# Nanobody variants against a DUF3109 domain-containing protein

Target, a DUF3109 domain-containing protein from the Bacteroidota/Chlorobiota group: MFTIAEIEVHQSIAETKFSCDLNACKGACCTFPGGRGAPLQDDEVQEIQEAFPFIKEYLPERHRSVIDQFGLVDGESGYYATQCIDGKACVFVYYDNDIAKCSFERAYYEKKISWQKPLSCHLFPIRIGRTENNGKEIHFEYFSECAPALDKGKNENIALNHFVSTPLERAFGKEWTEELNKRIETVQ

Starting nanobody (VHH): AVQLQASGGGFVQPGGSLRLSCAASGFTSTLYSMGWFRQAPGKEREFVSAINPEGGSTYYADSVKGRFTISRDNSKNTVYLQMNSLRAEDTATYYCAAKPFFYGNIRFLKSYSYWGQGTQVTVSS

Predicted starting complex, target first:
Amino acid sequence: MFTIAEIEVHQSIAETKFSCDLNACKGACCTFPGGRGAPLQDDEVQEIQEAFPFIKEYLPERHRSVIDQFGLVDGESGYYATQCIDGKACVFVYYDNDIAKCSFERAYYEKKISWQKPLSCHLFPIRIGRTENNGKEIHFEYFSECAPALDKGKNENIALNHFVSTPLERAFGKEWTEELNKRIETVQ
Amino acid sequence: AVQLQASGGGFVQPGGSLRLSCAASGFTSTLYSMGWFRQAPGKEREFVSAINPEGGSTYYADSVKGRFTISRDNSKNTVYLQMNSLRAEDTATYYCAAKPFFYGNIRFLKSYSYWGQGTQVTVSS
Repeated sequence: MFTIAEIEVHQSIAETKFSCDLNACKGACCTFPGGRGAPLQDDEVQEIQEAFPFIKEYLPERHRSVIDQFGLVDGESGYYATQCIDGKACVFVYYDNDIAKCSFERAYYEKKISWQKPLSCHLFPIRIGRTENNGKEIHFEYFSECAPALDKGKNENIALNHFVSTPLERAFGKEWTEELNKRIETVQ
Repeated sequence: AVQLQASGGGFVQPGGSLRLSCAASGFTSTLYSMGWFRQAPGKEREFVSAINPEGGSTYYADSVKGRFTISRDNSKNTVYLQMNSLRAEDTATYYCAAKPFFYGNIRFLKSYSYWGQGTQVTVSS
């Protein structure tokens, strides 16, 4: 455990090799059973509302019906999550050859919107939590569905912090991310 | 602040028609679903109909399906309930309400944040 600019970094971040293998997991991070969708920061609710007209056409009809009946998100301020289908798939998922993919990210790459996807989904498998003093911490969270990604990362020698460098820069800034990388190299 | 004003109620014989209006101010129409609820004396307020934001779906209680039609006119920021083939059991105070589109079950009274004053509909021979 070490600290960069008041953010506590668990040693698991520094020790993990990781690279997604979508053919193996089929986008499981978007479809985990668990009763809730992706956690949202409060300001992401507005981002979703503004993006929805551009992604509505990508969604399966069942997903659109759930949105019409129950809304885009679940929860309340400080505890929002994306709406989900039957406690499993995020409502904003579409399928490409059985691989679950984010409709926001599709619209982002098609240049229809400027917000890519929920930050929690972008950082996966890194999770942001709270310390006892209500500060921020980050850690790697193991999911059995991602075991192939751990194998691929080890075999290709891809460090987790490099695999998720873009969402780390989004979350904490370029300078913070460079300091993280420097600290990890210094310790190892 | 959101303000909702329901109008168009009145007295009508069975089989007749009425058109209710709900004029809205102080909200962005793309952010709200609009609903109609009704309450007869001694009964609980019940869902009648709802319409989602522009291009959205419509919903009806089983008891009114095929007889009532909800619509909205975005240029006037107004929602309508066309009530045809009226029956004595449709007698109630009709309330319009607004629900944030992003959140809540469209059929549930508790999902609606803003309410109009209501307009009386009386169906009697």

The site comprises helical target residues, including V45, Q49, F52 and I67 to F70, and loop residues G71 to G75 and Y80. The binder's CDR2 meets target D68 and Q69, while its CDR3 combines nonpolar packing with backbone hydrogen bonds. Numbering is sequential along each chain, not by antibody convention. All structures and binding outcomes are predictions, with no measurements behind them.

## 1. F102L

Binder F102, in CDR3, packs against target V45, Q49, L72, V73 and Y80, and pairs its backbone with L72 and V73. The leucine candidate ranks far lower than the start. It yields no reliable pose, so lost packing is only a plausible cause.

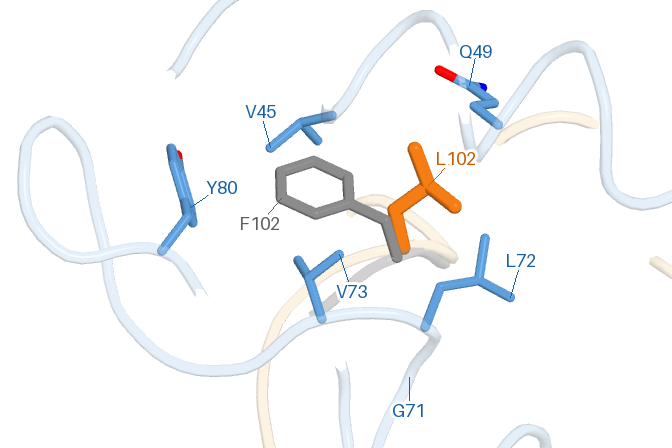
F102L near target V45, Q49, L72 and V73, with the old side chain gray, the new one orange and target residues blue. Each close-up shows one of several predicted models, with close polar atoms joined by dashes; some don't hold up in repeat predictions, and the text doesn't count them.

## 2. I106T

In CDR3, binder I106 shares a backbone hydrogen bond with target Q69. Threonine is predicted to be strongly deleterious, and the start remains the incumbent. The complex cannot be modelled with confidence. Threonine could make the same backbone bond, which suggests that side-chain size or hydrophobicity matters.

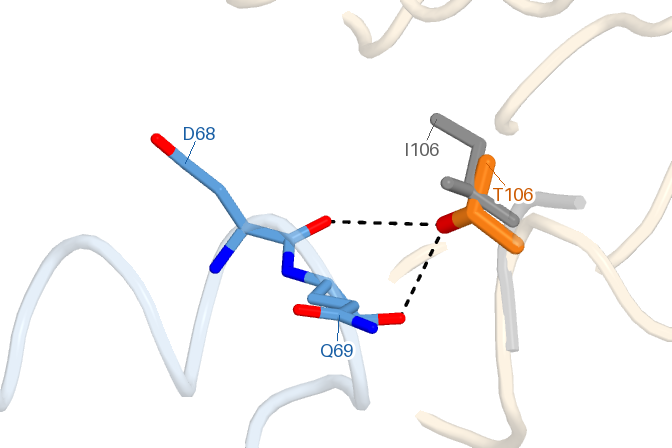
I106T beside target D68 and Q69.

## 3. G55L

Binder G55, in CDR2, only grazes target K56. With leucine, the candidate is predicted to bind more tightly and becomes the incumbent. L55 rests against target D68, while binder E54 gains packing with target F52 and a salt bridge to K56. The benefit may therefore come partly through this neighbor.

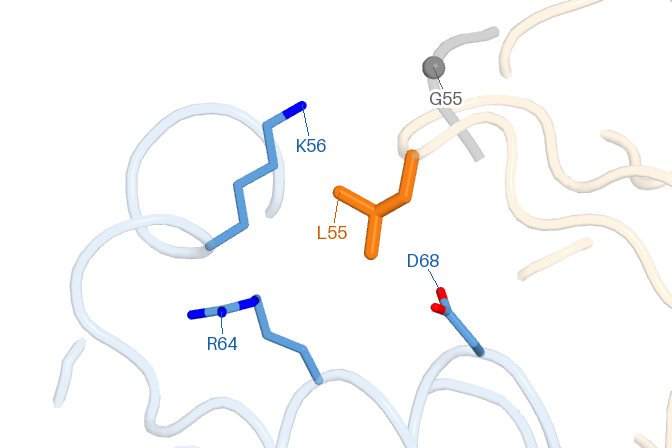
G55L with target K56, R64 and D68.

## 4. Y103L

In the incumbent, CDR3 residue Y103 lies against target V73, D74, G75 and Y80 and hydrogen-bonds to the G75 backbone. Leucine is computed to be highly favorable and is carried forward. It retains V73, D74 and Y80 but gives up G75. A compact nonpolar side chain may fit this loop well enough to outweigh the lost bond.

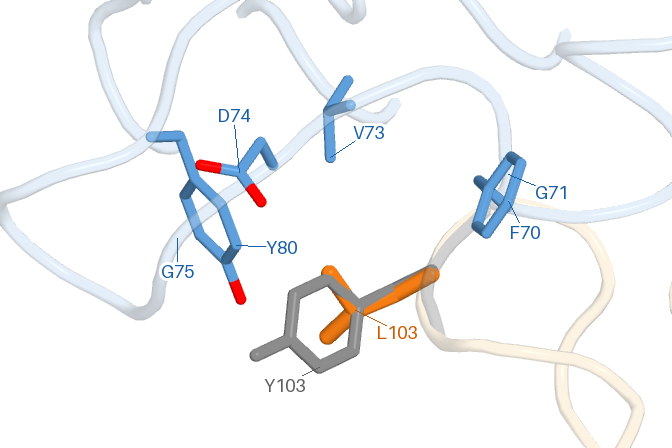
Y103L among target V73, D74, G75 and Y80.

## 5. L103Y/I106T

Binder L103 contacts target V73, D74 and Y80, while binder I106 both packs against and backbone-bonds to target Q69. The double substitution ranks far lower and is dropped. No dependable pose emerges. Each change is disfavored in an earlier single comparison, so both probably contribute.

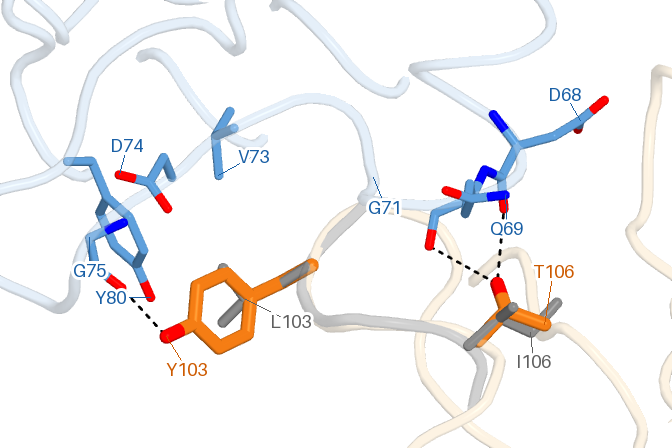
L103Y/I106T with target Q69, V73, D74 and Y80.

## 6. F101W

CDR3 residue F101 occupies a hydrophobic patch formed by target F52, I67 and L72. The tryptophan candidate is predicted to bind much more weakly. It touches the same residues, and binder N52 and Y59 even gain hydrogen bonds to target D68. The contacts do not explain the decline, although the larger ring may fit poorly.

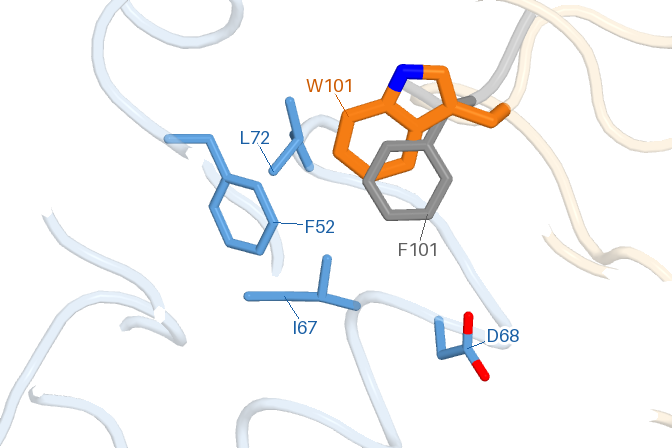
F101W against target F52, I67 and L72.

## 7. F102L

This substitution recurs on the G55L/Y103L incumbent, where binder F102 contacts target V45, Q49, L72 and V73. Again it is computed to be highly unfavorable. The backbone bonds persist, but packing with L72 disappears, and binder L103 loses target D74 and Y80. Leucine appears unable to fill the ring's space or support its neighbor.

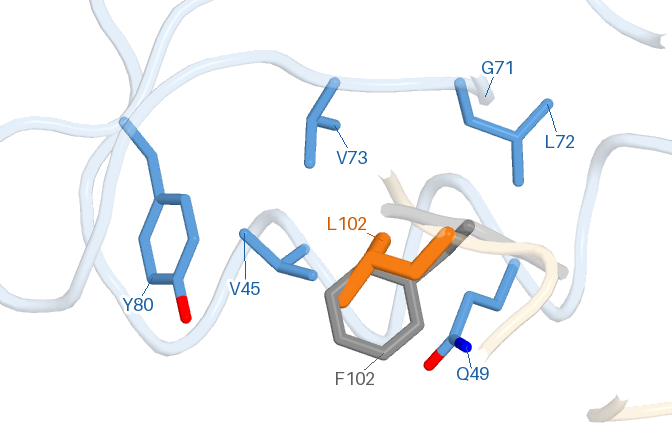
F102L with target V45, Q49, L72, V73 and Y80.

## 8. L103Y/I106H

Tyrosine replaces binder L103, which touches target V73, D74 and Y80, and histidine replaces binder I106, which touches target Q69. Predicted binding is far weaker, leaving the incumbent in place. The binding geometry is uncertain. Tyrosine alone could account for the decline, so the effect of histidine is unresolved.

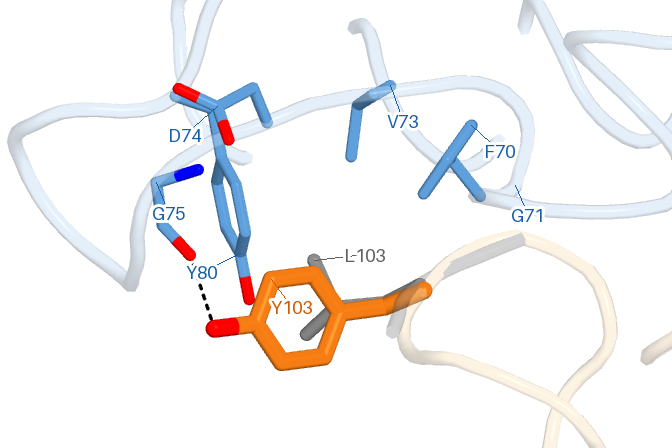
The L103Y substitution near target V73, D74, G75 and Y80.

## 9. S57N/I106K

Binder S57, in CDR2, hydrogen-bonds to target D68, and binder I106 engages target Q69. Together, asparagine and lysine rank far below the incumbent. The nanobody cannot be placed reliably. Losing a nonpolar residue at 106 would fit the I106T result, but neither substitution is isolated here.

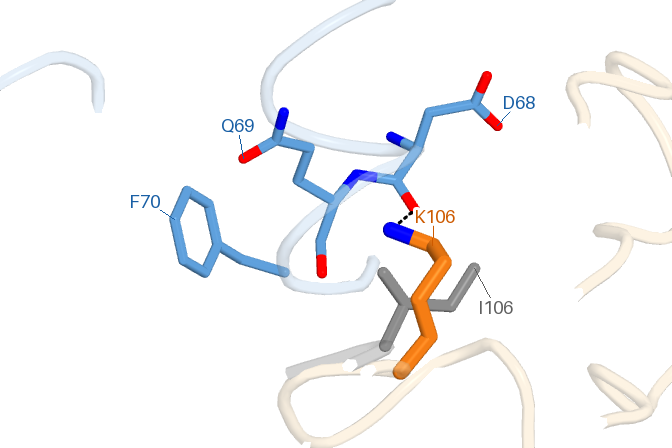
The I106K substitution beside target D68, Q69 and F70.

## 10. L55G/F108S

Binder L55 now rests against target K56, whereas F108, in CDR3, has no persistent target contact. The pair is predicted to be beneficial, and this candidate becomes the incumbent. Neither new residue touches the target consistently, so contacts do not explain the gain. Leucine outranks glycine in candidate 3, which hints at an indirect benefit from F108S, but that substitution is never tested alone.

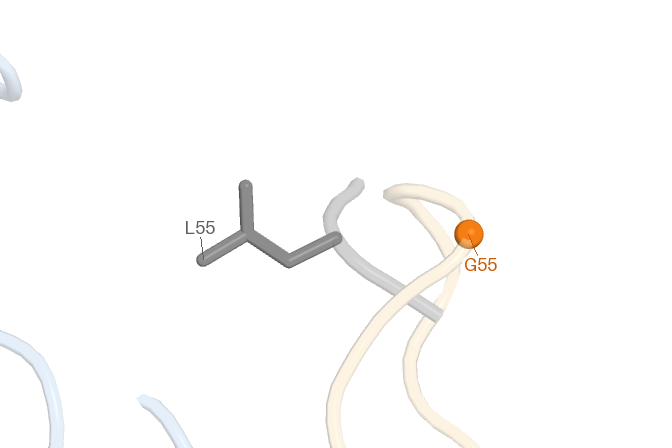
L55G, with the old binder laid onto the new pose and no target residue close enough to draw.

## 11. F102P

Binder F102 still packs against target V45, Q49, L72 and V73, with backbone bonds to L72 and V73. Proline is predicted to be severely deleterious. No trustworthy pose results. Proline removes both the aromatic ring and the backbone NH, probably disrupting packing and hydrogen bonding together.

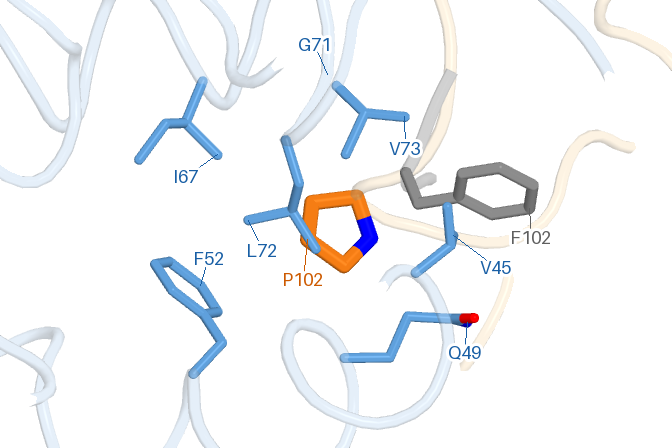
F102P among target V45, Q49, L72 and V73.

## 12. N52S

In CDR2, binder N52 hydrogen-bonds to the backbone of target D68. Serine is predicted to be neutral and is not retained. It packs against D68 without that bond, suggesting that the bond is dispensable.

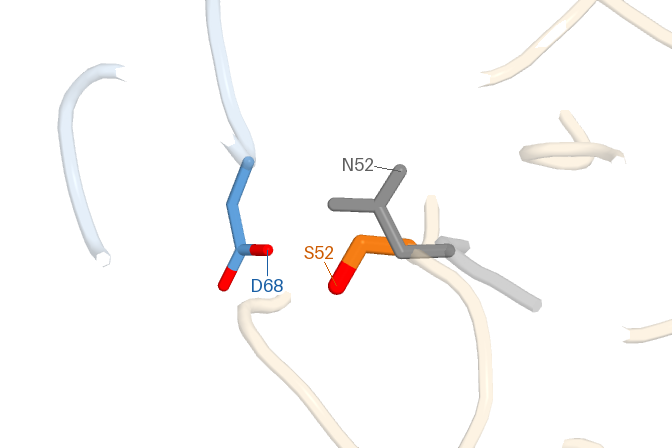
N52S beside target D68.

## 13. Y59F

CDR2 residue Y59 leans on target Q69. Phenylalanine ranks about level, so tyrosine stays. The new ring contacts target D68 and Q69, and binder N52 and S57 gain contacts with D68. The tyrosine hydroxyl seems to add little.

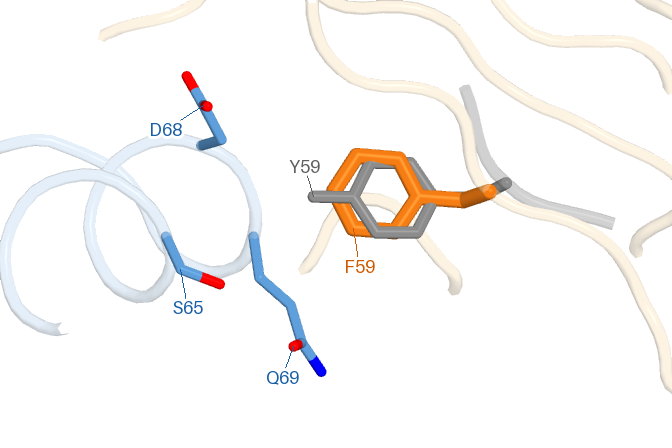
Y59F with target S65, D68 and Q69.

## 14. F102M

Methionine replaces the binder ring that contacts target V45, Q49, L72 and V73. The candidate ranks lower, though by less than with leucine or proline. M102 keeps the backbone bonds but loses packing with V73, and binder L103 loses target Y80. A flexible chain may reproduce only part of the ring's surface.

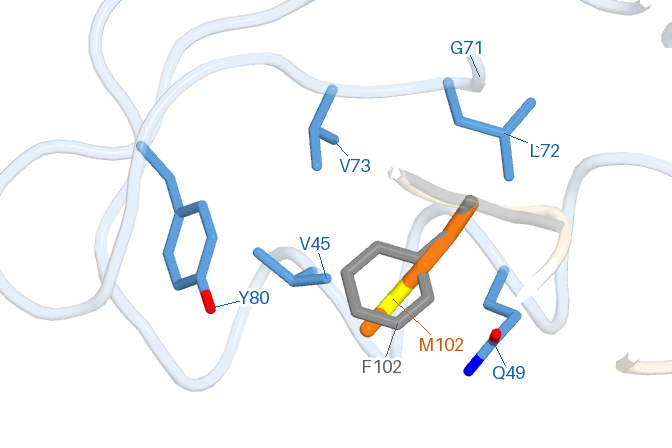
F102M near target V45, Q49, L72, V73 and Y80.

## 15. F102Y

Tyrosine adds a hydroxyl to binder F102, which sits against target V45, Q49, L72 and V73. Predicted binding is essentially unchanged, and the incumbent stands. Y102 preserves the packing and backbone bonds, consistent with the aromatic ring being the important feature.

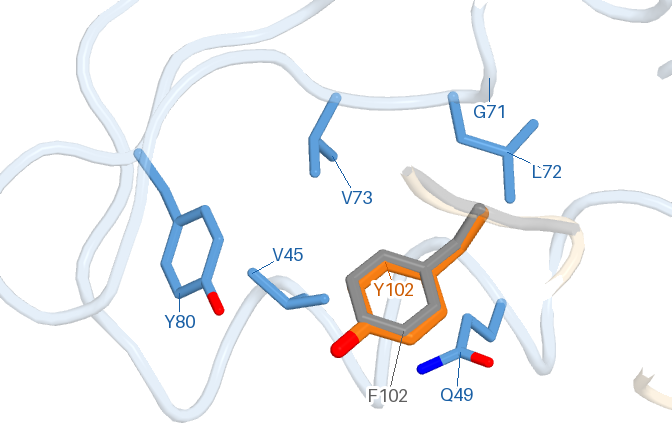
F102Y against target V45, Q49, L72 and V73.

## 16. S57R

Binder S57 hydrogen-bonds to target D68. Arginine is computed to be neutral and is not adopted. It forms salt bridges with target E61 and D68 and packs against S65 and D68, while binder N52 gains a hydrogen bond to D68. The cost of desolvating and ordering a long charged side chain may offset these additions.

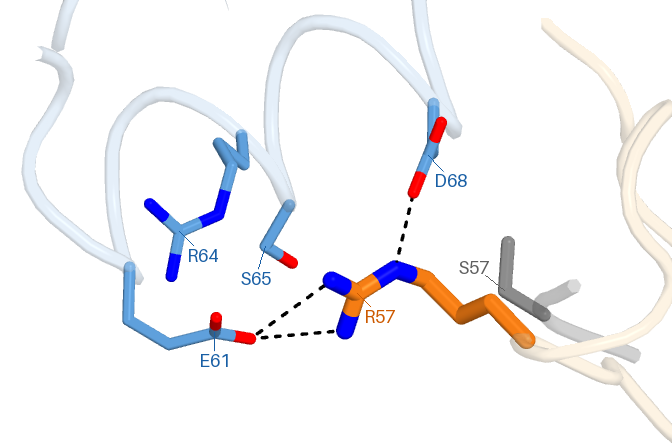
S57R with target E61, R64, S65 and D68.

## Final design and interface preferences

Candidate 10 is the best overall. It differs from the start by Y103L/F108S, ranks far higher and has a confidently modelled interface.

Final sequence: AVQLQASGGGFVQPGGSLRLSCAASGFTSTLYSMGWFRQAPGKEREFVSAINPEGGSTYYADSVKGRFTISRDNSKNTVYLQMNSLRAEDTATYYCAAKPFFLGNIRSLKSYSYWGQGTQVTVSS

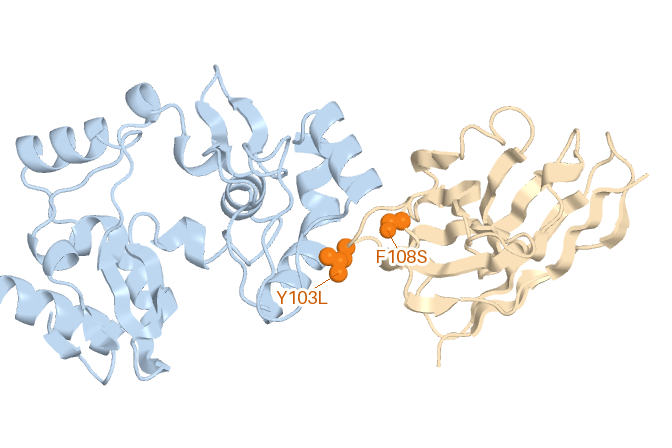
The final complex, with the target pale blue, the binder pale orange and the side chains of Y103L/F108S as orange spheres.

The predictions favor an interface carried by binder residues 101 to 106. The backbone of F102 pairs with target L72 and V73, that of G104 with target F70, and that of I106 with target Q69, while binder N105 packs against F70. The preferred side chains are phenylalanine at 101 for the target's F52, I67 and L72 patch, phenylalanine or tyrosine at 102, leucine at 103 and isoleucine at 106.

CDR2 is more permissive around target D68 and Q69, accepting N52S, S57R or Y59F without predicted gain. The predictions argue against tryptophan at 101, leucine, methionine or proline at 102, tyrosine at 103, and threonine at 106. Histidine and lysine at 106 are also suspect, though each is seen only alongside another substitution.